Mutating a minibinder against a Sphingomonas MliC family protein

The target was the MliC family protein of Sphingomonas daechungensis.

Target sequence: MKSTGCILLSVVCIASVGCETAPPPPPAARTVHFTCENGPPLTVVFEGDTATVTPDGGQAIVLPQAPSGSGFSYMTPQNSLRGKGNDVTWTVGRMVPIQCTVAG

Starting binder: GEEDDWAEELFPLPEEELTPEDRRLYRRLLRFARRRARFLDRAYRLTLRLYREGSPAARRRARRLYRIQHRIESFMFGIYDRIKERAERRRQ

Co-folded model of the target and the binder:
């Protein structure tokens, strides 16, 4: 029976029985509204390593963080949100990227 | 050509992990995307020209063109997402 091995692992961690900490709470979500040149406004929720982009009148699109030399980048092959400071570029597929800035 | 690479870059999926039914649908998606590639490329270039003109009329035309492109792209994304979601469920 394998139960002894499992028990011993738990017992070996006696000093850590209360030390298996709960996962840290997720970082607080931050919501930012953008106005865009030649495109719909965007509502973006930044949380952990994702950005959830909701274009006005559209559905939410979840984007994972991607490497960026300066600023931030979140993308899938289909959509990207790249930016620095208060400015972002929103891209859908092969369409011309639209320039957006934080709304007042 | 370049249109073929474009479609596969936009819609990456390992075909060998798909059911025969979804593999057929995926290939139809890629074919649809390739057939639209020249229109989408011309629409891209026209959009940039309209932005450079900058008049209110040019801006209105650019927004209409954007909506057309967005409908085409969203249609393709919907098909891709369904295939991808089914494949992910099978792996789990």
């Amino acid at each position: 029976m394998k139960s002894t091995g499992c028990i011993l692992l738990s017992v070996v961690c006696i000093a850590s029985v209360g030390c298996e900490t709960a996962p840290p709470p997720p970082p607080a979500a931050r919501t930012v509204h953008f106005t865009c040149e030649n495109g719909p406004p965007l509502t973006v929720v930044f949380e952990g390593d994702t950005a959830t982009v909701t274009p006005d009148g559209g559905q939410a699109i979840v984007l994972p963080q991607a490497p960026s030399g300066s600023g931030f980048s979140y993308m899938t092959p289909q959509n990207s949100l790249r930016g620095k400071g208060n400015d972002v570029t929103w891209t859908v597929g092969r369409m011309v990227p639209i320039q957006c800035t934080v709304a007042g | 050509g370049e249109e073929d690479d474009w479609a596969e870059e936009l819609f990456p999926l390992p075909e060998e992990e798909l059911t025969p039914e979804d593999r057929r649908l995926y290939r139809r998606l890629l074919r649809f995307a390739r057939r639209r590639a020249r229109f989408l490329d011309r629409a891209y270039r026209l959009t940039l020209r309209l932005y450079r003109e900058g008049s209110p009329a040019a801006r209105r035309r650019a927004r209409r063109l954007y909506r057309i492109q967005h409908r085409i792209e969203s249609f393709m994304f919907g098909i891709y997402d369904r295939i991808k979601e089914r494949a992910e469920r099978r792996r789990q």

All structures and binding effects described here were computed, not measured in a laboratory.

Round 1. The starting binder received Y44→A + R59→K + R63→K + Y80→S. Y44, in helix 2, had rested on target M95 and V96. In helix 3, both arginines had grazed target N38, and Y80 had met target Q78. The variant was predicted to bind far worse, with no reliable placement on the target. Losing two aromatic rings may have been costly, but no mutation was tested alone.

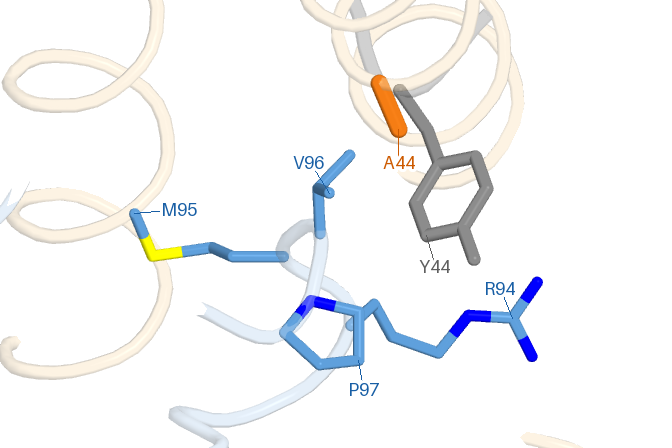
Y44→A near target M95 and V96, with the old side chain gray, the new one orange and target residues blue. Dashes in these pictures mark polar contacts in a single prediction; the text follows the consensus of the predictions, so the two can differ.

Round 2. Y44→G + Q69→Y + H70→D + Y80→D again altered the tyrosines beside target M95, V96 and Q78. In helix 3, Q69 had touched target M95, and H70 target V92 and M95. The set was predicted to diminish binding greatly, and its docking was uncertain. Glycine can destabilize a helix and aspartate suits nonpolar surfaces poorly, so either may have contributed.

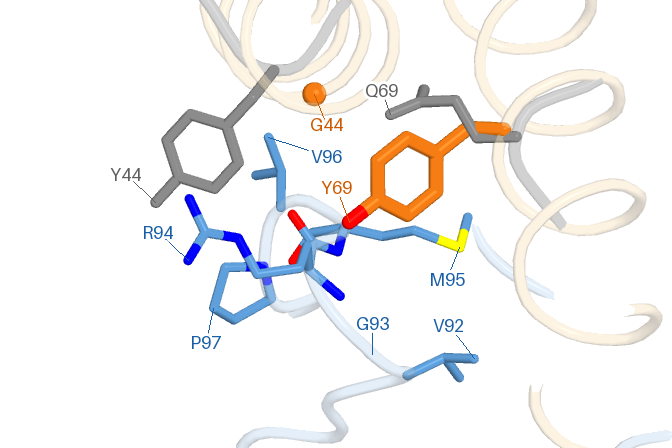
Q69→Y and Y44→G near target V92, M95 and V96.

Round 3. H70→Y alone changed the histidine lying against target V92 and M95. It was predicted to boost binding and became the running best. The tyrosine kept both contacts, reached target P55, G58, Q59 and I61, and hydrogen-bonded to the Q59 backbone. Binder Y66 also gained a hydrogen bond to target W90. The larger ring probably bridged nonpolar surfaces that histidine could not span, while its hydroxyl offered a polar anchor.

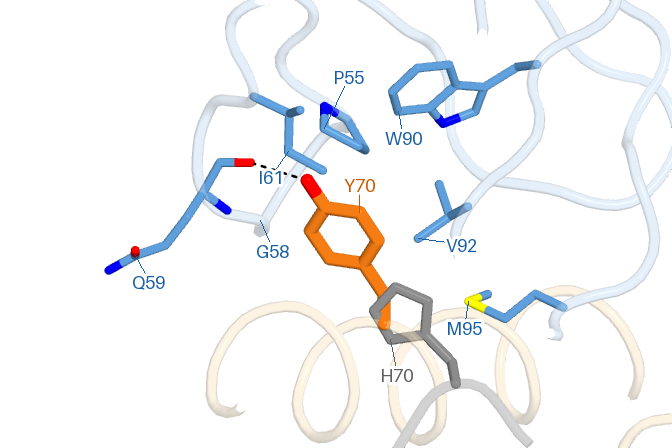
H70→Y among target P55, Q59, I61, V92 and M95.

Round 4. E73→D shortened a helix 3 glutamate that had packed against target M95 and hydrogen-bonded to the backbone of target R94. The design was predicted to bind far worse than the running best, and no dependable pose emerged. Since the charge was unchanged, lost reach or aspartate's lower helix propensity was a likelier cause.

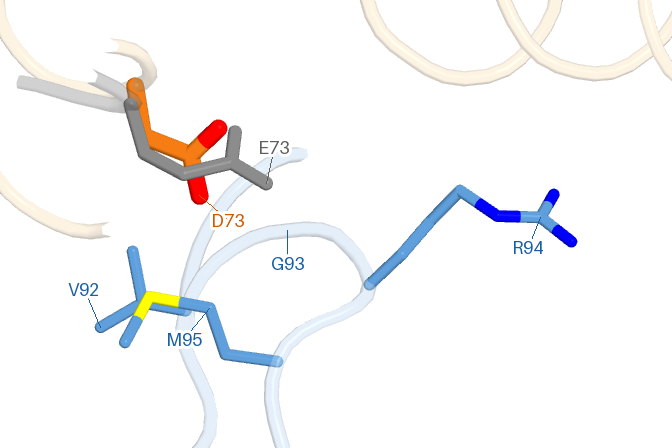
E73→D beside target R94 and M95.

Round 5. R59→Y replaced an arginine that had only brushed target E37 and N38. This was predicted to diminish binding sharply, leaving the binder's position unresolved. Such faint contacts did not explain so large an effect.

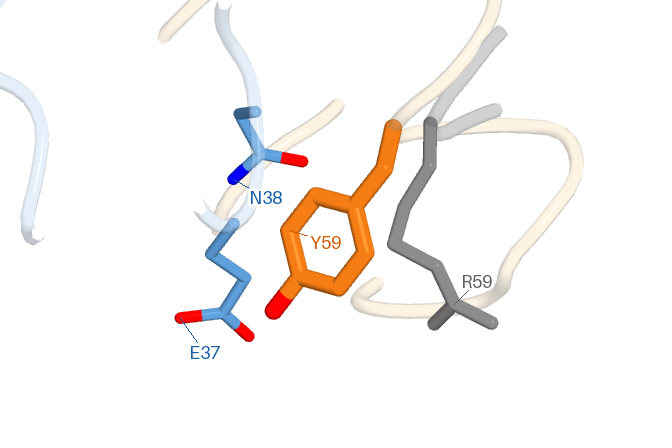
R59→Y near target E37 and N38.

Round 6. Next came L10→V + Y51→R + R59→Y + Y70→F. L10, in helix 1, had packed against target Q78 and bonded to it through its own backbone. Y51, in helix 2, had touched target N38, R59 had grazed target E37 and N38, and Y70 had spanned target P55 to M95. The variant was predicted to bind far worse and lacked a credible pose. Phenylalanine has no hydroxyl to offer target Q59, but R59→Y had been damaging alone, so the hydroxyl's value remained unknown.

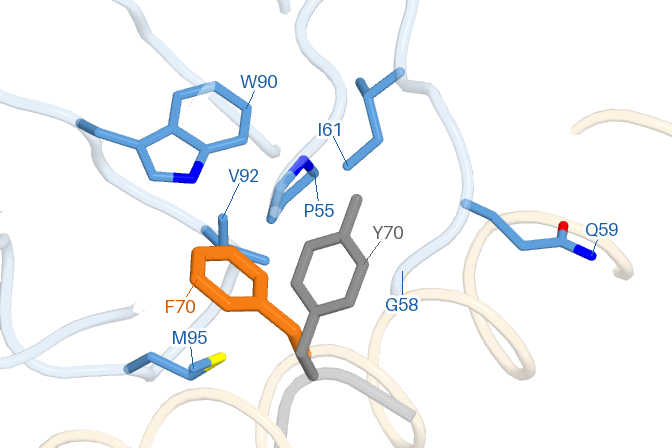
Y70→F among target P55, Q59, I61 and V92.

Round 7. A62→T enlarged a helix 3 alanine at the fringe of target N38. It was predicted to diminish binding severely, with no settled docking. Threonine's branched side chain may have strained the helix, though the contacts offered no explanation.

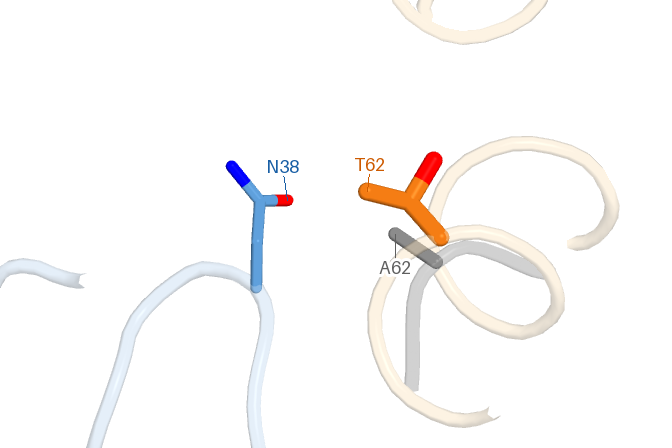
A62→T near target N38.

Round 8. Y44→H + R59→K + R67→G + Y80→P changed the tyrosines on target M95, V96 and Q78, along with arginines that had skimmed target E37 and N38 (R59) and D56 (R67). The design was predicted to bind far worse and could not be placed with confidence. Glycine and proline both disfavor helices, so helix 3 may have suffered.

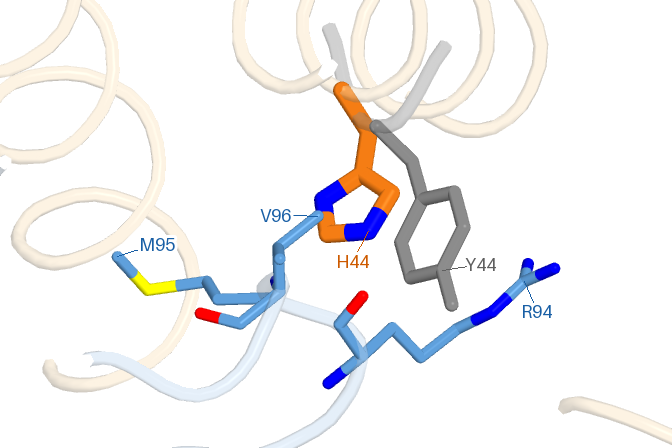
Y44→H beside target R94, M95 and V96.

Round 9. E73→Y returned to the glutamate on target M95 and the R94 backbone. The mutation was predicted to boost binding and joined Y70 in the running best. The tyrosine preserved the backbone hydrogen bond and lay across target G93, R94 and M95, although binder Y66 lost its bond to target W90. A broad ring probably covered this loop better while still reaching its backbone.

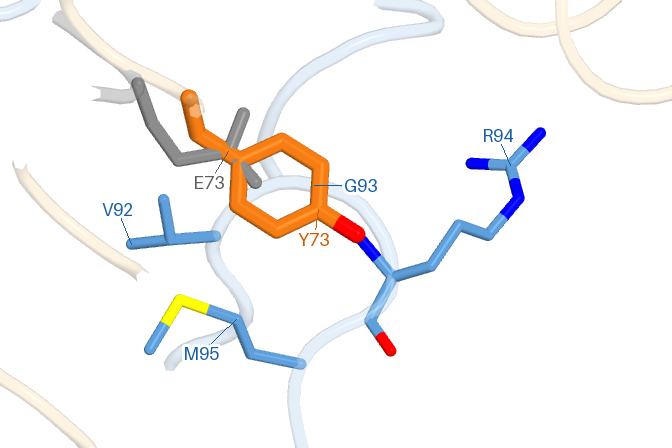
Y73, from E73→Y, against target G93, R94 and M95.

Round 10. Y66→L replaced a helix 3 ring that had packed against target P40, M95 and I98. The variant was predicted to bind far worse, and its placement was unreliable. Nonpolar character alone apparently could not stand in for tyrosine here.

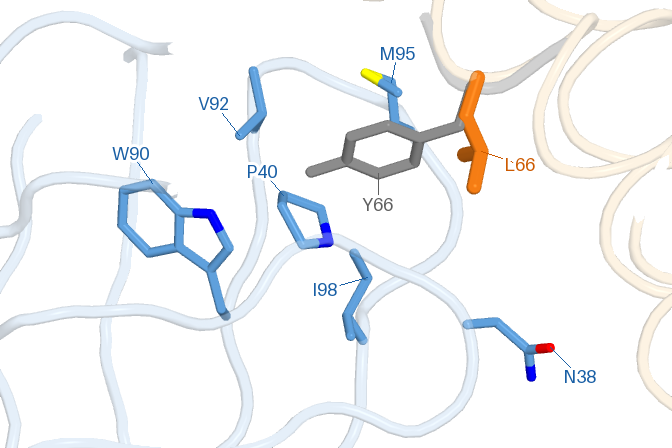
Y66→L among target P40, W90, M95 and I98.

Round 11. E9→M + P12→D + L48→V + Y51→D followed. E9, in helix 1, had grazed target P77 and R94, and loop residue P12 had rested on target P77. In helix 2, L48 and Y51 had covered target V96, with Y51 also touching target N38. The combination was predicted to diminish binding. M9 packed against target R94 and D51 hydrogen-bonded to target N38, but D12 made no lasting contact and V48 scarcely reached target V96. The lost nonpolar cover may have outweighed the gains.

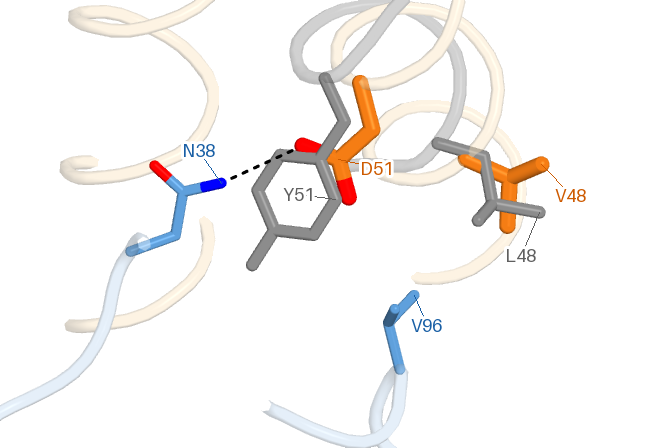
Y51→D and L48→V near target N38 and V96.

Round 12. Y66→M put a flexible side chain in place of the ring on target P40, M95 and I98. This design was predicted to bind worse. Methionine retained target M95 and I98 but traded P40 for N38, suggesting that it only partly reproduced the ring's fit.

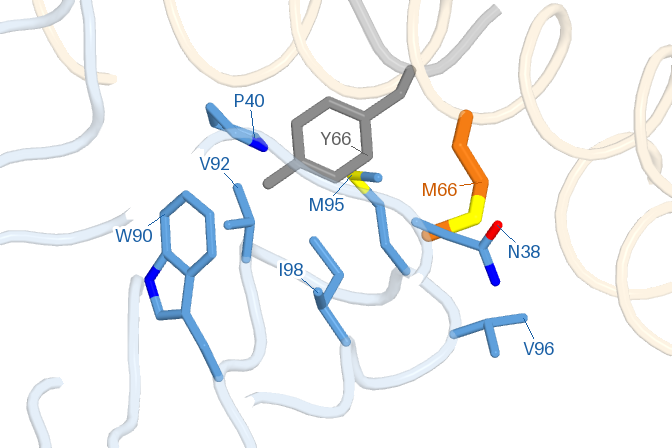
Y66→M among target N38, P40, M95 and I98.

Round 13. In E9→D + Q69→S + Y70→D + F77→H, the replaced residues had lightly touched target P77 and R94 (E9) or packed against target M95 (Q69), V92 (Y70), and Q78 and V92 (F77, in helix 3). Together the mutations were predicted to diminish binding greatly, and no trustworthy pose remained. More polar residues around target V92 were a plausible cause.

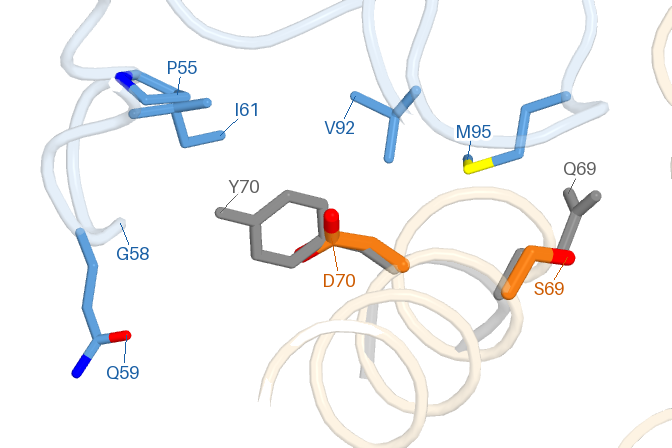
Y70→D and Q69→S near target I61, V92 and M95.

Round 14. Y66→G removed the side chain facing target P40, M95 and I98. The variant was predicted to bind worse. Glycine hardly touched target M95, while binder Y70 regained target P55, G58 and its bond to the Q59 backbone, perhaps compensating in part. Glycine cost less than leucine had, so size alone did not explain this position.

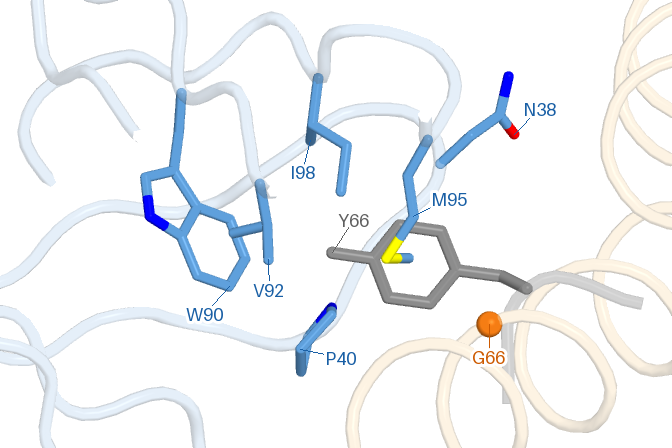
Y66→G near target P40, M95 and I98.

Round 15. E9→T + Y51→L + R63→M + F77→Y came next. E9 had skimmed target P77 and R94, Y51 had covered target N38 and V96, R63 had grazed target N38, and F77 had met target Q78 and V92. The design was predicted to bind better, and all four mutations entered the running best. T9 made no steady contact, L51 kept target N38, and M63 lay on target G39 and P40. Y77 packed against target I61, Q78 and N79 and hydrogen-bonded to N79 and the G93 backbone. Binder Y66 recovered its bond to target W90, and binder R67 formed a salt bridge with target D56. The new hydroxyl and the methionine's packing may both have helped, but neither was isolated.

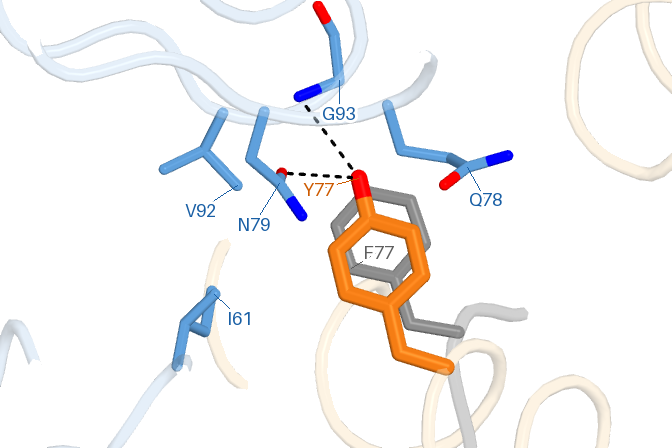
F77→Y among target I61, Q78, N79 and G93.

Round 16. Y73→K replaced the ring that had covered target V92, G93 and M95 and bonded to the R94 backbone. It was predicted to diminish binding steeply, with the docking left in doubt. Lysine lacks a flat face, and its positive charge may have been unwelcome beside target R94.

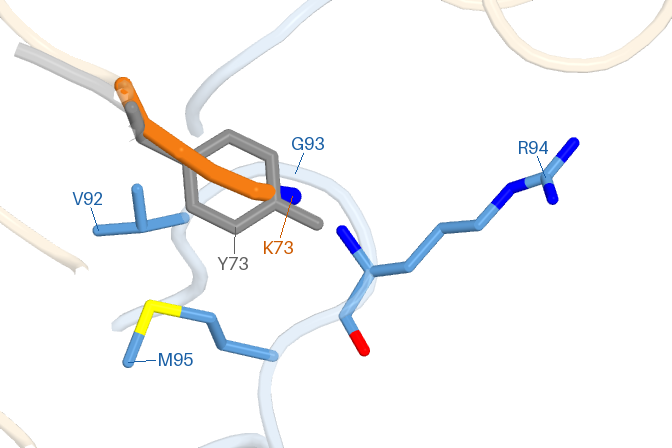
Y73→K beside target V92, G93, R94 and M95.

Round 17. Y66→M was repeated, now that the tyrosine bonded to target W90 besides packing against target P40, M95 and I98. This time the variant was predicted to bind far worse. Methionine touched target M95, V96 and I98 but lost P40 and the hydrogen bond, and the salt bridge from binder R67 to target D56 disappeared. The larger penalty suggested that the ring now supported more of the interface.

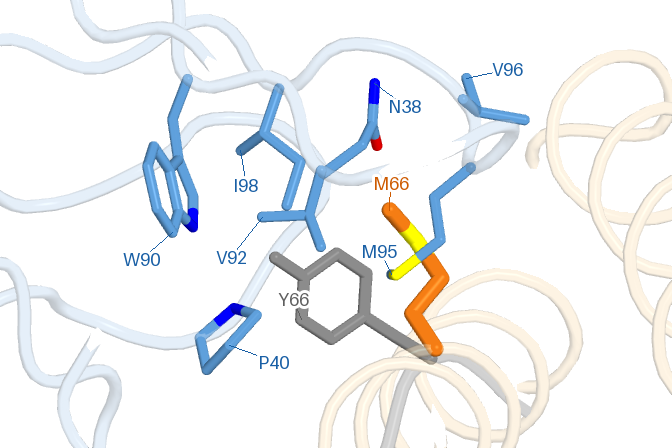
Y66→M among target P40, W90, M95, V96 and I98.

Round 18. W6→F + L51→N + R67→K + Y73→E altered the helix 1 tryptophan on target R94, the leucine on target N38, the arginine paired with target D56, and the tyrosine along target V92 to M95. The set was predicted to diminish binding greatly. F6 and N51 kept their partners and E73 kept the backbone bond, but K67 made no stable contact and binder Y77 lost its bond to target N79. Losing the salt bridge and reversing round 9 probably both contributed.

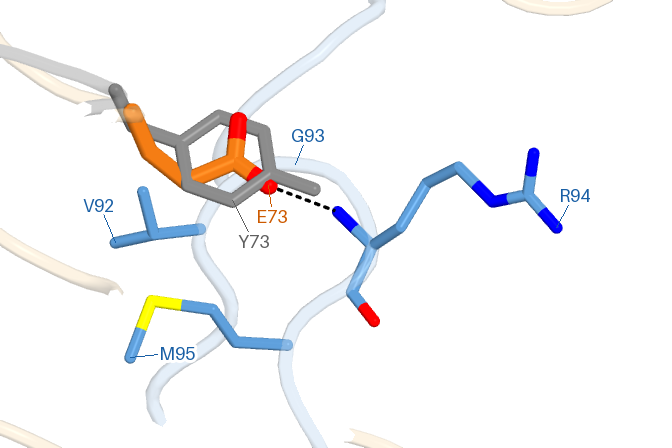
Y73→E beside target V92, R94 and M95.

Round 19. Y44→I changed the ring on target M95 and V96. The variant was predicted to bind far worse. Isoleucine still touched both, but binder L10, S74 and Y77 lost packing against target Q78, Q59 and I61, respectively. The ring may therefore have helped set the whole binder's orientation.

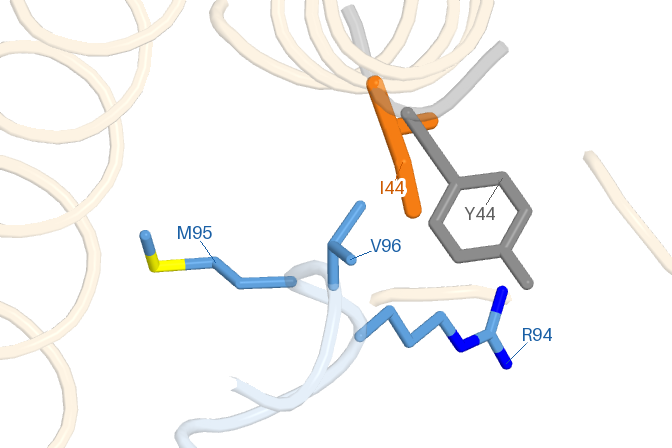
Y44→I beside target R94, M95 and V96.

The best design was that of round 15, carrying E9→T + Y51→L + R63→M + H70→Y + E73→Y + F77→Y. It was predicted to bind far better than the starting binder, with a confidently modelled interface.

Final binder: GEEDDWAETLFPLPEEELTPEDRRLYRRLLRFARRRARFLDRAYRLTLRLLREGSPAARRRAMRLYRIQYRIYSFMYGIYDRIKERAERRRQ

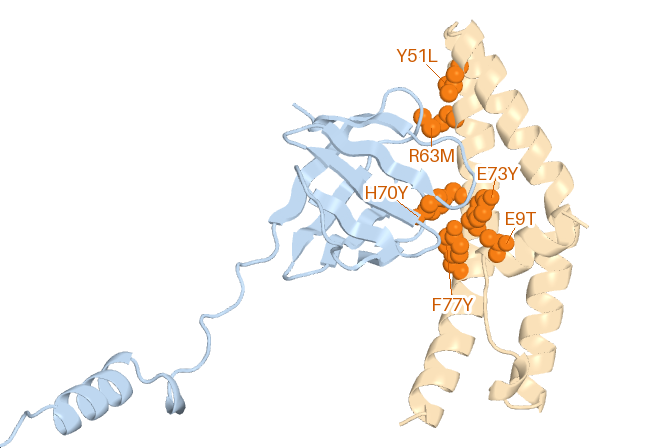
The final complex, with the target pale blue, the binder pale orange and side chains that differ from the start as orange spheres.

For this target, the predictions favored binder tyrosines that combined broad packing with hydrogen bonds: Y70 between target V92 and the Q59 backbone, Y73 along target V92 to M95, and Y66 on target P40, M95, I98 and W90. They also favored keeping binder Y44 over target M95 and V96. Support for binder Y77 at target N79, M63 at target P40 and R67 at target D56 came only from combined mutations. Binder W6, L10, T47, L48, L51, Q69 and S74 completed the interface but were never changed alone.

The predictions argued against leucine, methionine or glycine at binder position 66, isoleucine at 44, and aspartate or lysine at 73. Even lightly contacting positions called for care, since R59→Y and A62→T each carried a large predicted cost.